The target was preprotein translocase subunit SecB from Oscillibacter.

Target sequence: MVNVDLVFQKVPELHIKINFNPNEEKNLEIGVNSPFSINYADDNKHYTAILEQRVVSKDDPEQFSIYLKIEGYFDCDEITNDQMKKEVHVQSYYRLFPYAQSLVAQMCVVAGLPPLMIKPIKMSFEDVVITPK

Starting nanobody, numbered sequentially along the chain: QVQLQESGGGLVQAGGSLRLSCAASGNTFSINTMGWYRQAPGKEREFVASIILRRLIIYADSVKGRFTISRDNAKNTVYLQMNSLKPEDTAVYYCAVGRGGSVYNPDPVDYWGQGTQVTVSS

Here is the predicted structure of the unmutated complex.
């Protein structure tokens, strides 16, 4: 029930590499990894959420890769306990993921590929790891 | 218009194997994504595996290492080799084709097959 508000986002880094020939027959298995983390300000009312999208052709990353880093800057209710941090983590993930999903699809289209839509994981409180100082 | 013909479903014991196939016919010029989805009773249709842009393959986590997707581009036919089958793999398996890439979503899928039942007994 903690309220969060995405104030703005920025994209510190993005790149896409495409060297495969779609008419060749040997398949390239792709892997997808979407790390997500939060850095809290000392006042416990502001934080930065960081979401990365990493897509690679597993055995030959030079054939196909996508990288996107997106940072979301949030306001929230004052955080006073770990349960609130878990709520913030899950809510922030779902608030920021659609922007990353859209950007990855747009990067593909700009590069001449069909849009790729990366699905968010089903994130629960059990997925959240809180690291003490 | 595209027609999809699925085959290969059936009943098998846990640990067994099945091979599904799906041939696309008709106006197939712009098909660059073919894949498989499944739907168990009372659950939503879920992604299994796909081949995107004729060469890029991706699997759902639940089937990695057990299922293999392949495609015969000349025949516009996609295959799903299912090994080490578990009762939880029991579902109707649907062939899907489209022009866009969807990593874990059924959208956008331009055409669906009618489905083939796979039943894995314990």
């Amino acid at each position: 029930m903690v309220n969060v508000d995405l104030v703005f986002q920025k994209v510190p880094e993005l790149h896409i590499k495409i060297n495969f020939n779609p008419n060749e027959e040997k398949n390239l298995e792709i892997g997808v990894n979407s790390p997500f983390s939060i850095n809290y300000a000392d006042d416990n009312k502001h934080y930065t959420a960081i979401l990365e999208q990493r897509v690679v052709s597993k055995d030959d990353p030079e054939q196909f890769s996508i990288y996107l880093k997106i940072e979301g800057y949030f306001d929230c209710d004052e955080i006073t306990n770990d349960q609130m941090k878990k709520e913030v983590h899950v809510q922030s993930y779902y608030r920021l993921f659609p922007y990353a999903q859209s950007l990855v699809a747009q990067m593909c289209v700009v590069a001449g590929l069909p849009p790729l839509m990366i699905k968010p994981i089903k994130m629960s409180f059990e997925d959240v790891v809180i690291t003490p100082k | 218009q595209v027609q999809l013909q699925e085959s290969g479903g059936g009943l098998v014991q846990a640990g067994g194997s099945l091979r599904l196939s799906c041939a696309a016919s008709g106006n197939t010029f712009s098909i660059n994504t073919m894949g498989w989805y499944r739907q168990a009773p009372g659950k939503e249709r879920e992604f299994v595996a796909s081949i995107i842009l004729r060469r890029l393959i991706i699997y759902a986590d639940s089937v990695k290492g057990r299922f293999t997707i392949s495609r015969d581009n000349a025949k516009n036919t996609v295959y799903l080799q299912m090994n080490s089958l578990k009762p939880e793999d029991t579902a109707v398996y649907y062939c899907a084709v489209g022009r866009g890439g969807s990593v874990y979503n059924p959208d956008p899928v331009d055409y669906w097959g009618q489905g083939t039942q796979v039943t894995v007994s314990s």

All structures and binding outcomes here were computed, and none was measured.

The first mutant carried p.Asn32Ser in the binder's CDR1, where asparagine had only grazed target Pro114. The mutation left an equally good predicted binder, and the parent sequence was kept. Serine grazed the same proline, and binder Leu53 picked up target Phe20. Exchanging small polar side chains at so light a contact probably changed little.

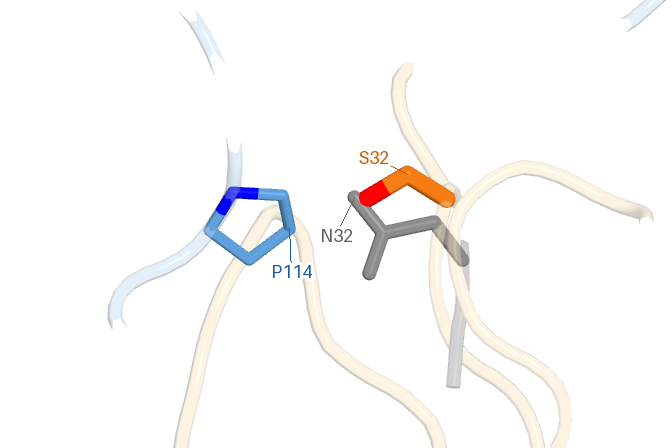
Close-up of p.Asn32Ser near target Pro114, with the old side chain gray, the new one orange and target residues blue. These views use one predicted model apiece and draw its polar contacts as dashes; a bond that most other predictions lack is treated as absent in the text.

The mutation p.Tyr104Thr replaced a CDR3 tyrosine that brushed target Val32 and Lys119. In this mutant, the modelled interaction was preserved, and the parent sequence stayed. Threonine hydrogen-bonded to the backbone of target Lys119, while binder Asn32 settled against target Pro114 and binder Leu53 against target Phe20. These additions brought no clear benefit.

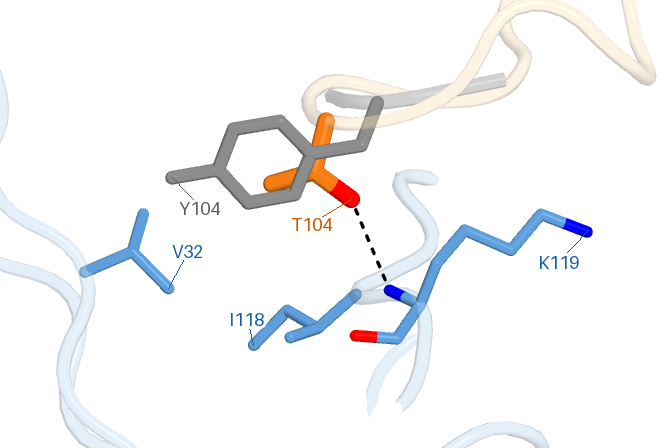
Close-up of p.Tyr104Thr with target Val32, Ile118 and Lys119.

In CDR2, p.Ile58Glu changed an isoleucine that lightly touched target Ile30 and Val32. Following this mutation, the target was predicted to be bound worse than by the parent sequence, which was retained. No reliable pose emerged, so new contacts could not be read. A carboxylate was probably a poor neighbor for those hydrophobic side chains.

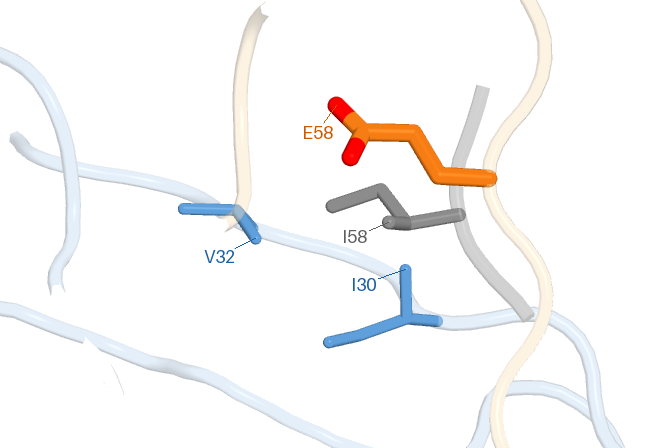
Close-up of p.Ile58Glu with target Ile30 and Val32.

Next, p.Tyr104Ser removed the binder's ring from its loose contact with target Val32 and Lys119. With this mutation, the complex was expected to form about as readily, and the parent sequence stood. Serine skimmed target Met117, and binder Leu53 again reached target Phe20. The ring seemed dispensable.

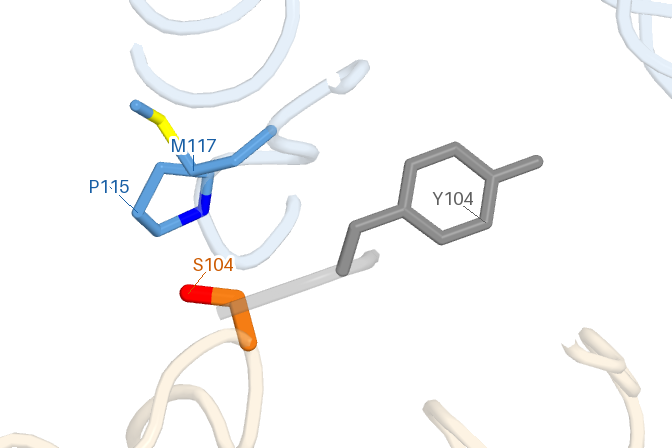
Close-up of p.Tyr104Ser with target Pro115 and Met117, the old binder superimposed on the new pose.

The mutation p.Ile58Lys put a positive charge where the binder's isoleucine had brushed target Ile30 and Val32. Predicted binding deteriorated sharply against the parent sequence, and the mutant was dropped. It could not be placed on the target with confidence. Since both charges had fared poorly, the likely cost was holding any charged group against this nonpolar patch.

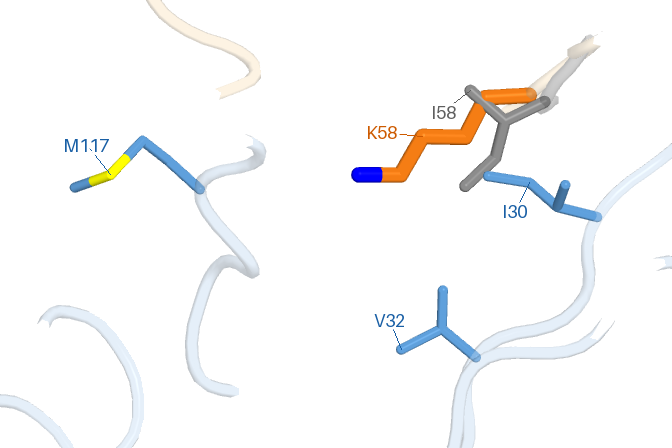
Close-up of p.Ile58Lys with target Ile30, Val32 and Met117, the mutant superimposed on the earlier design's pose.

With p.Tyr104Ala, the binder tyrosine that skimmed target Val32 and Lys119 was cut back to a methyl group. This left a predicted binder about as good as the parent sequence, which remained in place. Alanine made glancing contact with target Met117 and Lys119, and binder Val103 came against target Leu116. Threonine, serine and alanine had all been tolerated, suggesting that little depended on this side chain.

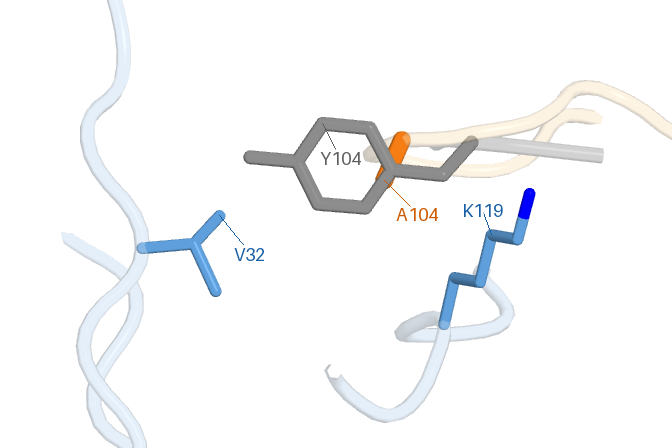
Close-up of p.Tyr104Ala with target Val32 and Lys119.

The mutation p.Leu53Phe enlarged a CDR2 residue that rested on target Pro114. In this mutant, the predicted interaction was strengthened, and it became the parent sequence. Phenylalanine kept Pro114 and extended to target Leu113 and Leu116. Binder Asn32 also closed on target Pro114, and binder Arg54 on target Pro22. The broad ring probably covered hydrophobic surface beyond the reach of leucine.

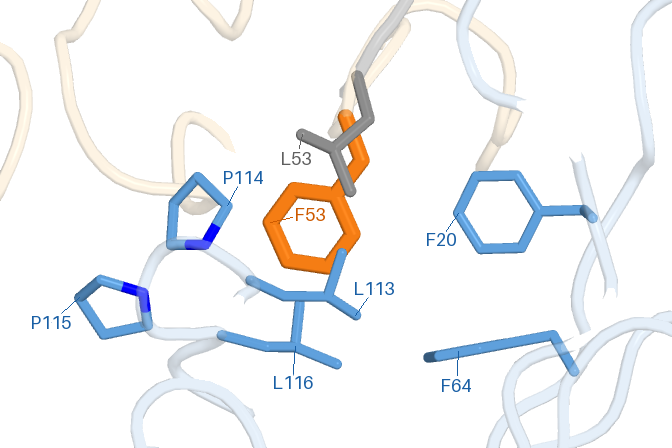
Close-up of p.Leu53Phe with target Phe20, Phe64 and Leu113 through Leu116.

One mutant combined p.Phe53His and p.Gly100Leu. The binder's phenylalanine had lain against target Leu113, Pro114 and Leu116, and its CDR3 glycine had grazed target Pro114 and Pro115. Following these mutations, the target was predicted to be bound worse, and neither was kept. Histidine met target Phe20, Pro22, Leu113 and Pro114 but lost Leu116, while the new leucine only brushed Pro115. A more polar ring may have suited this surface less well, though the two effects could not be separated.

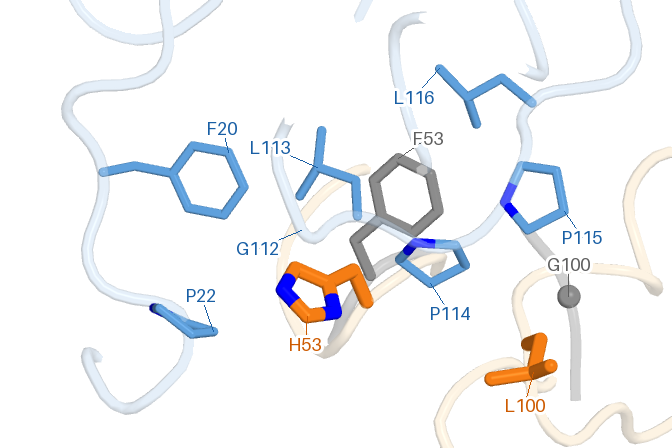
Close-up of p.Phe53His and p.Gly100Leu with target Phe20, Pro22 and Gly112 through Leu116.

In CDR2, p.Arg55Pro replaced an arginine that formed a salt bridge with target Glu24, hydrogen-bonded to the backbone of target Asn21 and Lys26, and leaned on target Pro22, Glu24 and Leu28. With proline there, the complex was expected to form less readily, so the parent sequence was kept. Proline retained the main-chain bond to target Leu28 and touched Phe20, Asn27 and Leu28. Binder Ile52 regained its starting contact with target Leu116, while binder Arg54 lost target Pro22. Losing the salt bridge and side-chain hydrogen bonds was the likely cost.

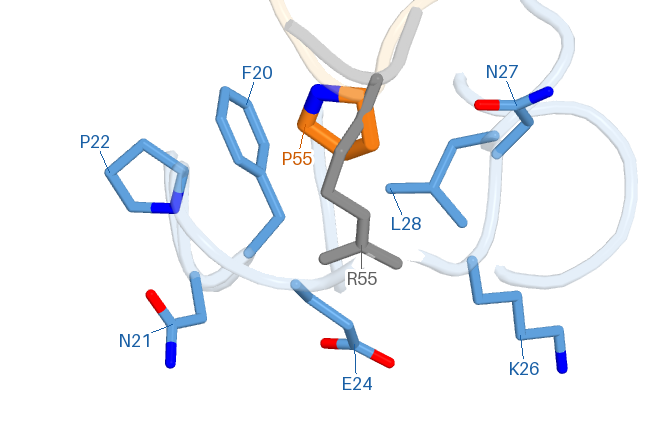
Close-up of p.Arg55Pro with target Phe20, Asn21, Pro22, Glu24 and Lys26 through Leu28.

The mutation p.Ser102Trp placed a large ring in CDR3, where serine had skimmed target Met117. Computed binding improved, and this mutant became the parent sequence. Tryptophan only grazed target Leu116 and Met117. Binder Ile52 came against target Leu116, and binder Arg54 left target Pro22, but both shifts had also accompanied p.Arg55Pro. The contacts did not explain the gain.

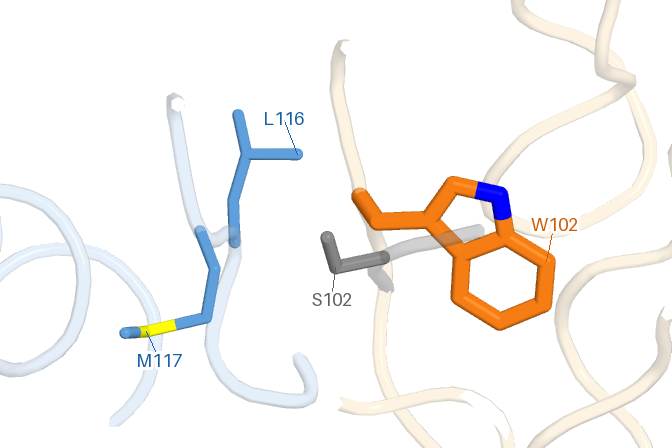
Close-up of p.Ser102Trp with target Leu116 and Met117.

Then p.Ile58Phe changed the binder isoleucine, which by this point sat firmly against target Ile30 and Val32. The mutation left an equally good predicted binder and was not carried forward. Phenylalanine covered the same residues. Set beside the glutamate and lysine mutants, this suggested that nonpolar character mattered more here than exact shape.

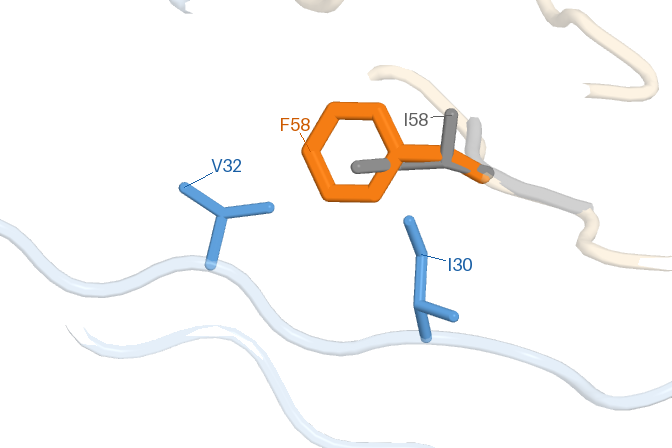
Close-up of p.Ile58Phe with target Ile30 and Val32.

The mutations p.Gly100Asn and p.Val109Leu came together in CDR3. Glycine had brushed target Pro114 and Pro115, and valine had made no lasting contact. In this mutant, the modelled interaction was strengthened, and both mutations entered the parent sequence. Asparagine nestled against target Pro115, while leucine also made no lasting contact. Binder Trp102 settled onto target Met117, and binder Arg54 returned to target Pro22. A closer fit at Pro115 was a plausible cause, but an indirect effect of binder Leu109 on the loop could not be excluded.

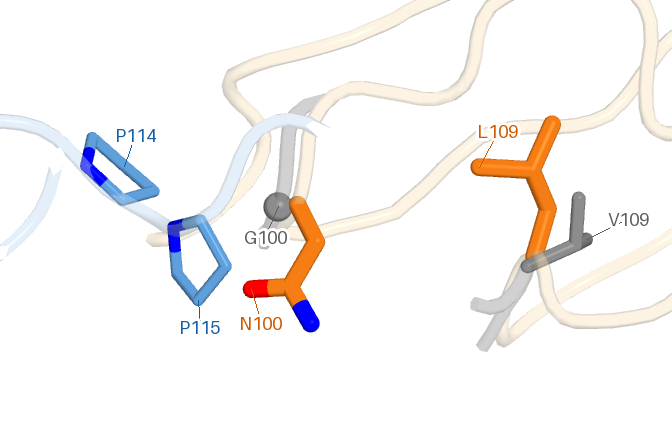
Close-up of p.Gly100Asn and p.Val109Leu with target Pro114 and Pro115.

The reversion p.Phe53Leu removed the binder ring that spanned target Leu113, Pro114 and Leu116. Following it, the target was predicted to be bound worse than by the parent sequence, so phenylalanine stayed. Leucine reached only Pro114, and binder Val103 lost target Val32. This mirrored the earlier forward mutation and supported the inference that the ring's wider coverage mattered.

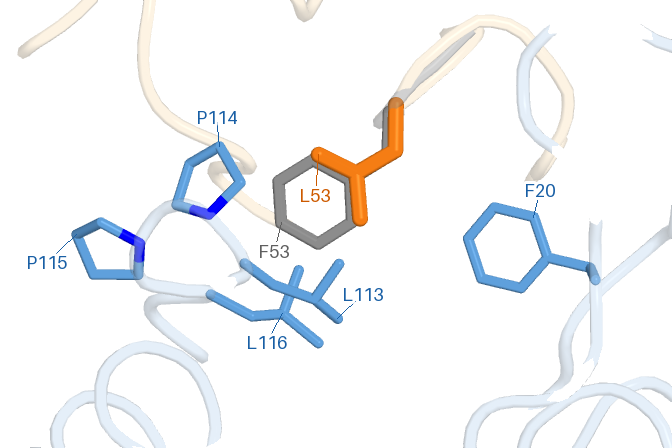
Close-up of p.Phe53Leu with target Phe20 and Leu113 through Leu116.

In CDR3, p.Val103Met lengthened a residue that lay against target Val32, Leu116 and Ile118 and made main-chain hydrogen bonds with target Met117 and Lys119. With methionine, the complex was expected to form less readily, and the mutation was discarded. Methionine touched target Ile30, Val32 and Leu116 and kept the Met117 bond, but lost Ile118 and the Lys119 bond. Binder Tyr104 took over from binder Asn105 in contacting target Lys119. Compact, beta-branched valine probably suited the backbone pairing better.

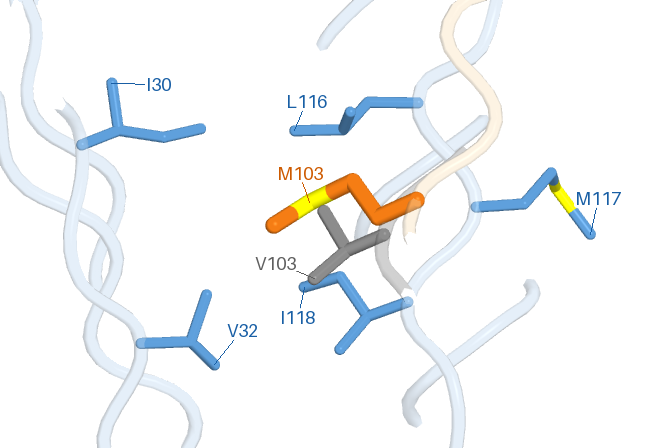
Close-up of p.Val103Met with target Ile30, Val32, Leu116, Met117 and Ile118.

Another mutant joined p.Asn32Leu, p.Trp102Ser and p.Asn105Gln. Binder Asn32 had grazed target Pro114, Trp102 had rested on target Met117, and Asn105 on target Lys119. Predicted binding improved over the parent sequence, and all three mutations were adopted. Leucine sat firmly on target Pro114, joined by binder Arg99. Serine brushed target Leu116, Met117 and Lys119, and glutamine kept the Lys119 contact. Better nonpolar cover of Pro114 may have helped, but no mutation was isolated. The tryptophan was evidently not essential in this combination.

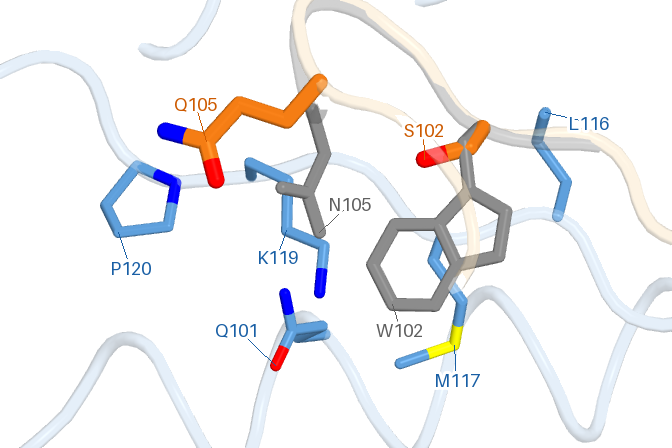
Close-up of p.Trp102Ser and p.Asn105Gln with target Gln101, Leu116, Met117, Lys119 and Pro120.

The mutations p.Arg55Ala, p.Leu56Asp and p.Ile58Arg all fell in CDR2. Binder Arg55 had held the target loop around Glu24, Leu56 had nestled among target Phe20, Leu28, Ile30 and Phe64, and Ile58 had covered target Ile30 and Val32. Together they left a far weaker predicted binder, and the parent sequence was retained. No trustworthy pose was obtained. Removing a salt bridge while putting charges against hydrophobic surface probably undermined the site, though each mutation's share was unknown.

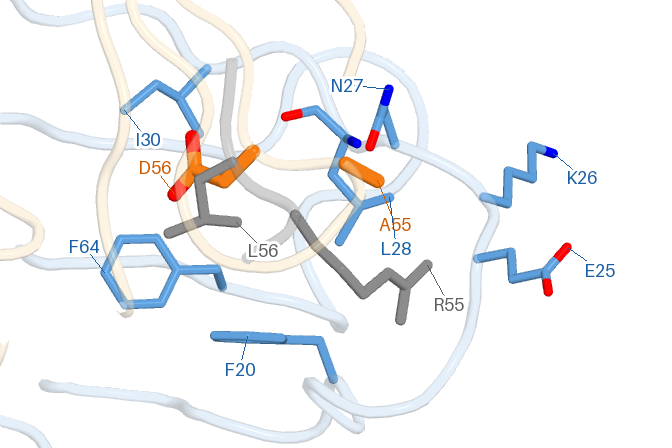
Close-up of p.Arg55Ala and p.Leu56Asp with target Phe20, Glu25 through Leu28, Ile30 and Phe64, the mutant superimposed on the earlier design's pose.

The best design differed from the start by p.Asn32Leu, p.Leu53Phe, p.Gly100Asn, p.Asn105Gln and p.Val109Leu, with position 102 back at serine. It was predicted to bind far better than the starting nanobody, and its interface was modelled with confidence.

Final sequence: QVQLQESGGGLVQAGGSLRLSCAASGNTFSILTMGWYRQAPGKEREFVASIIFRRLIIYADSVKGRFTISRDNAKNTVYLQMNSLKPEDTAVYYCAVGRNGSVYQPDPLDYWGQGTQVTVSS

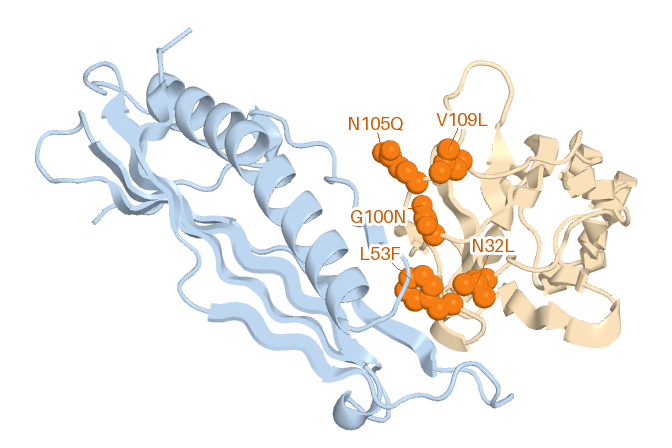
The final complex, with the target pale blue, the binder pale orange and side chains that differ from the start as orange spheres.

Overall, the predictions favored a binder that paired its backbone with two stretches of the target and covered the hydrophobic surface between them. In CDR2, binder Arg55 and Ile57 bonded to the main chain of target Leu28 and Ile30. In CDR3, binder Gly101 and Val103 did so around target Pro115 and Met117.

The preferred binder side chains were phenylalanine at 53, over target Phe20, Leu113, Pro114 and Leu116; arginine at 55, for target Glu24 and the nearby backbone; isoleucine or phenylalanine at 58, against target Ile30 and Val32; and compact valine at 103. Binder Ile52 and Leu56 also filled nonpolar sites, though neither was varied alone. Binder Leu32 and Asn100 fitted against target Pro114 and Pro115, but were supported only in combination with other mutations. Position 104 tolerated small side chains, and the preference at 102 remained uncertain.

The predictions argued against charge at binder position 58, leucine at 53, proline at 55 and methionine at 103. Histidine at 53 and aspartate at 56 were also suspect, although each appeared only alongside other mutations.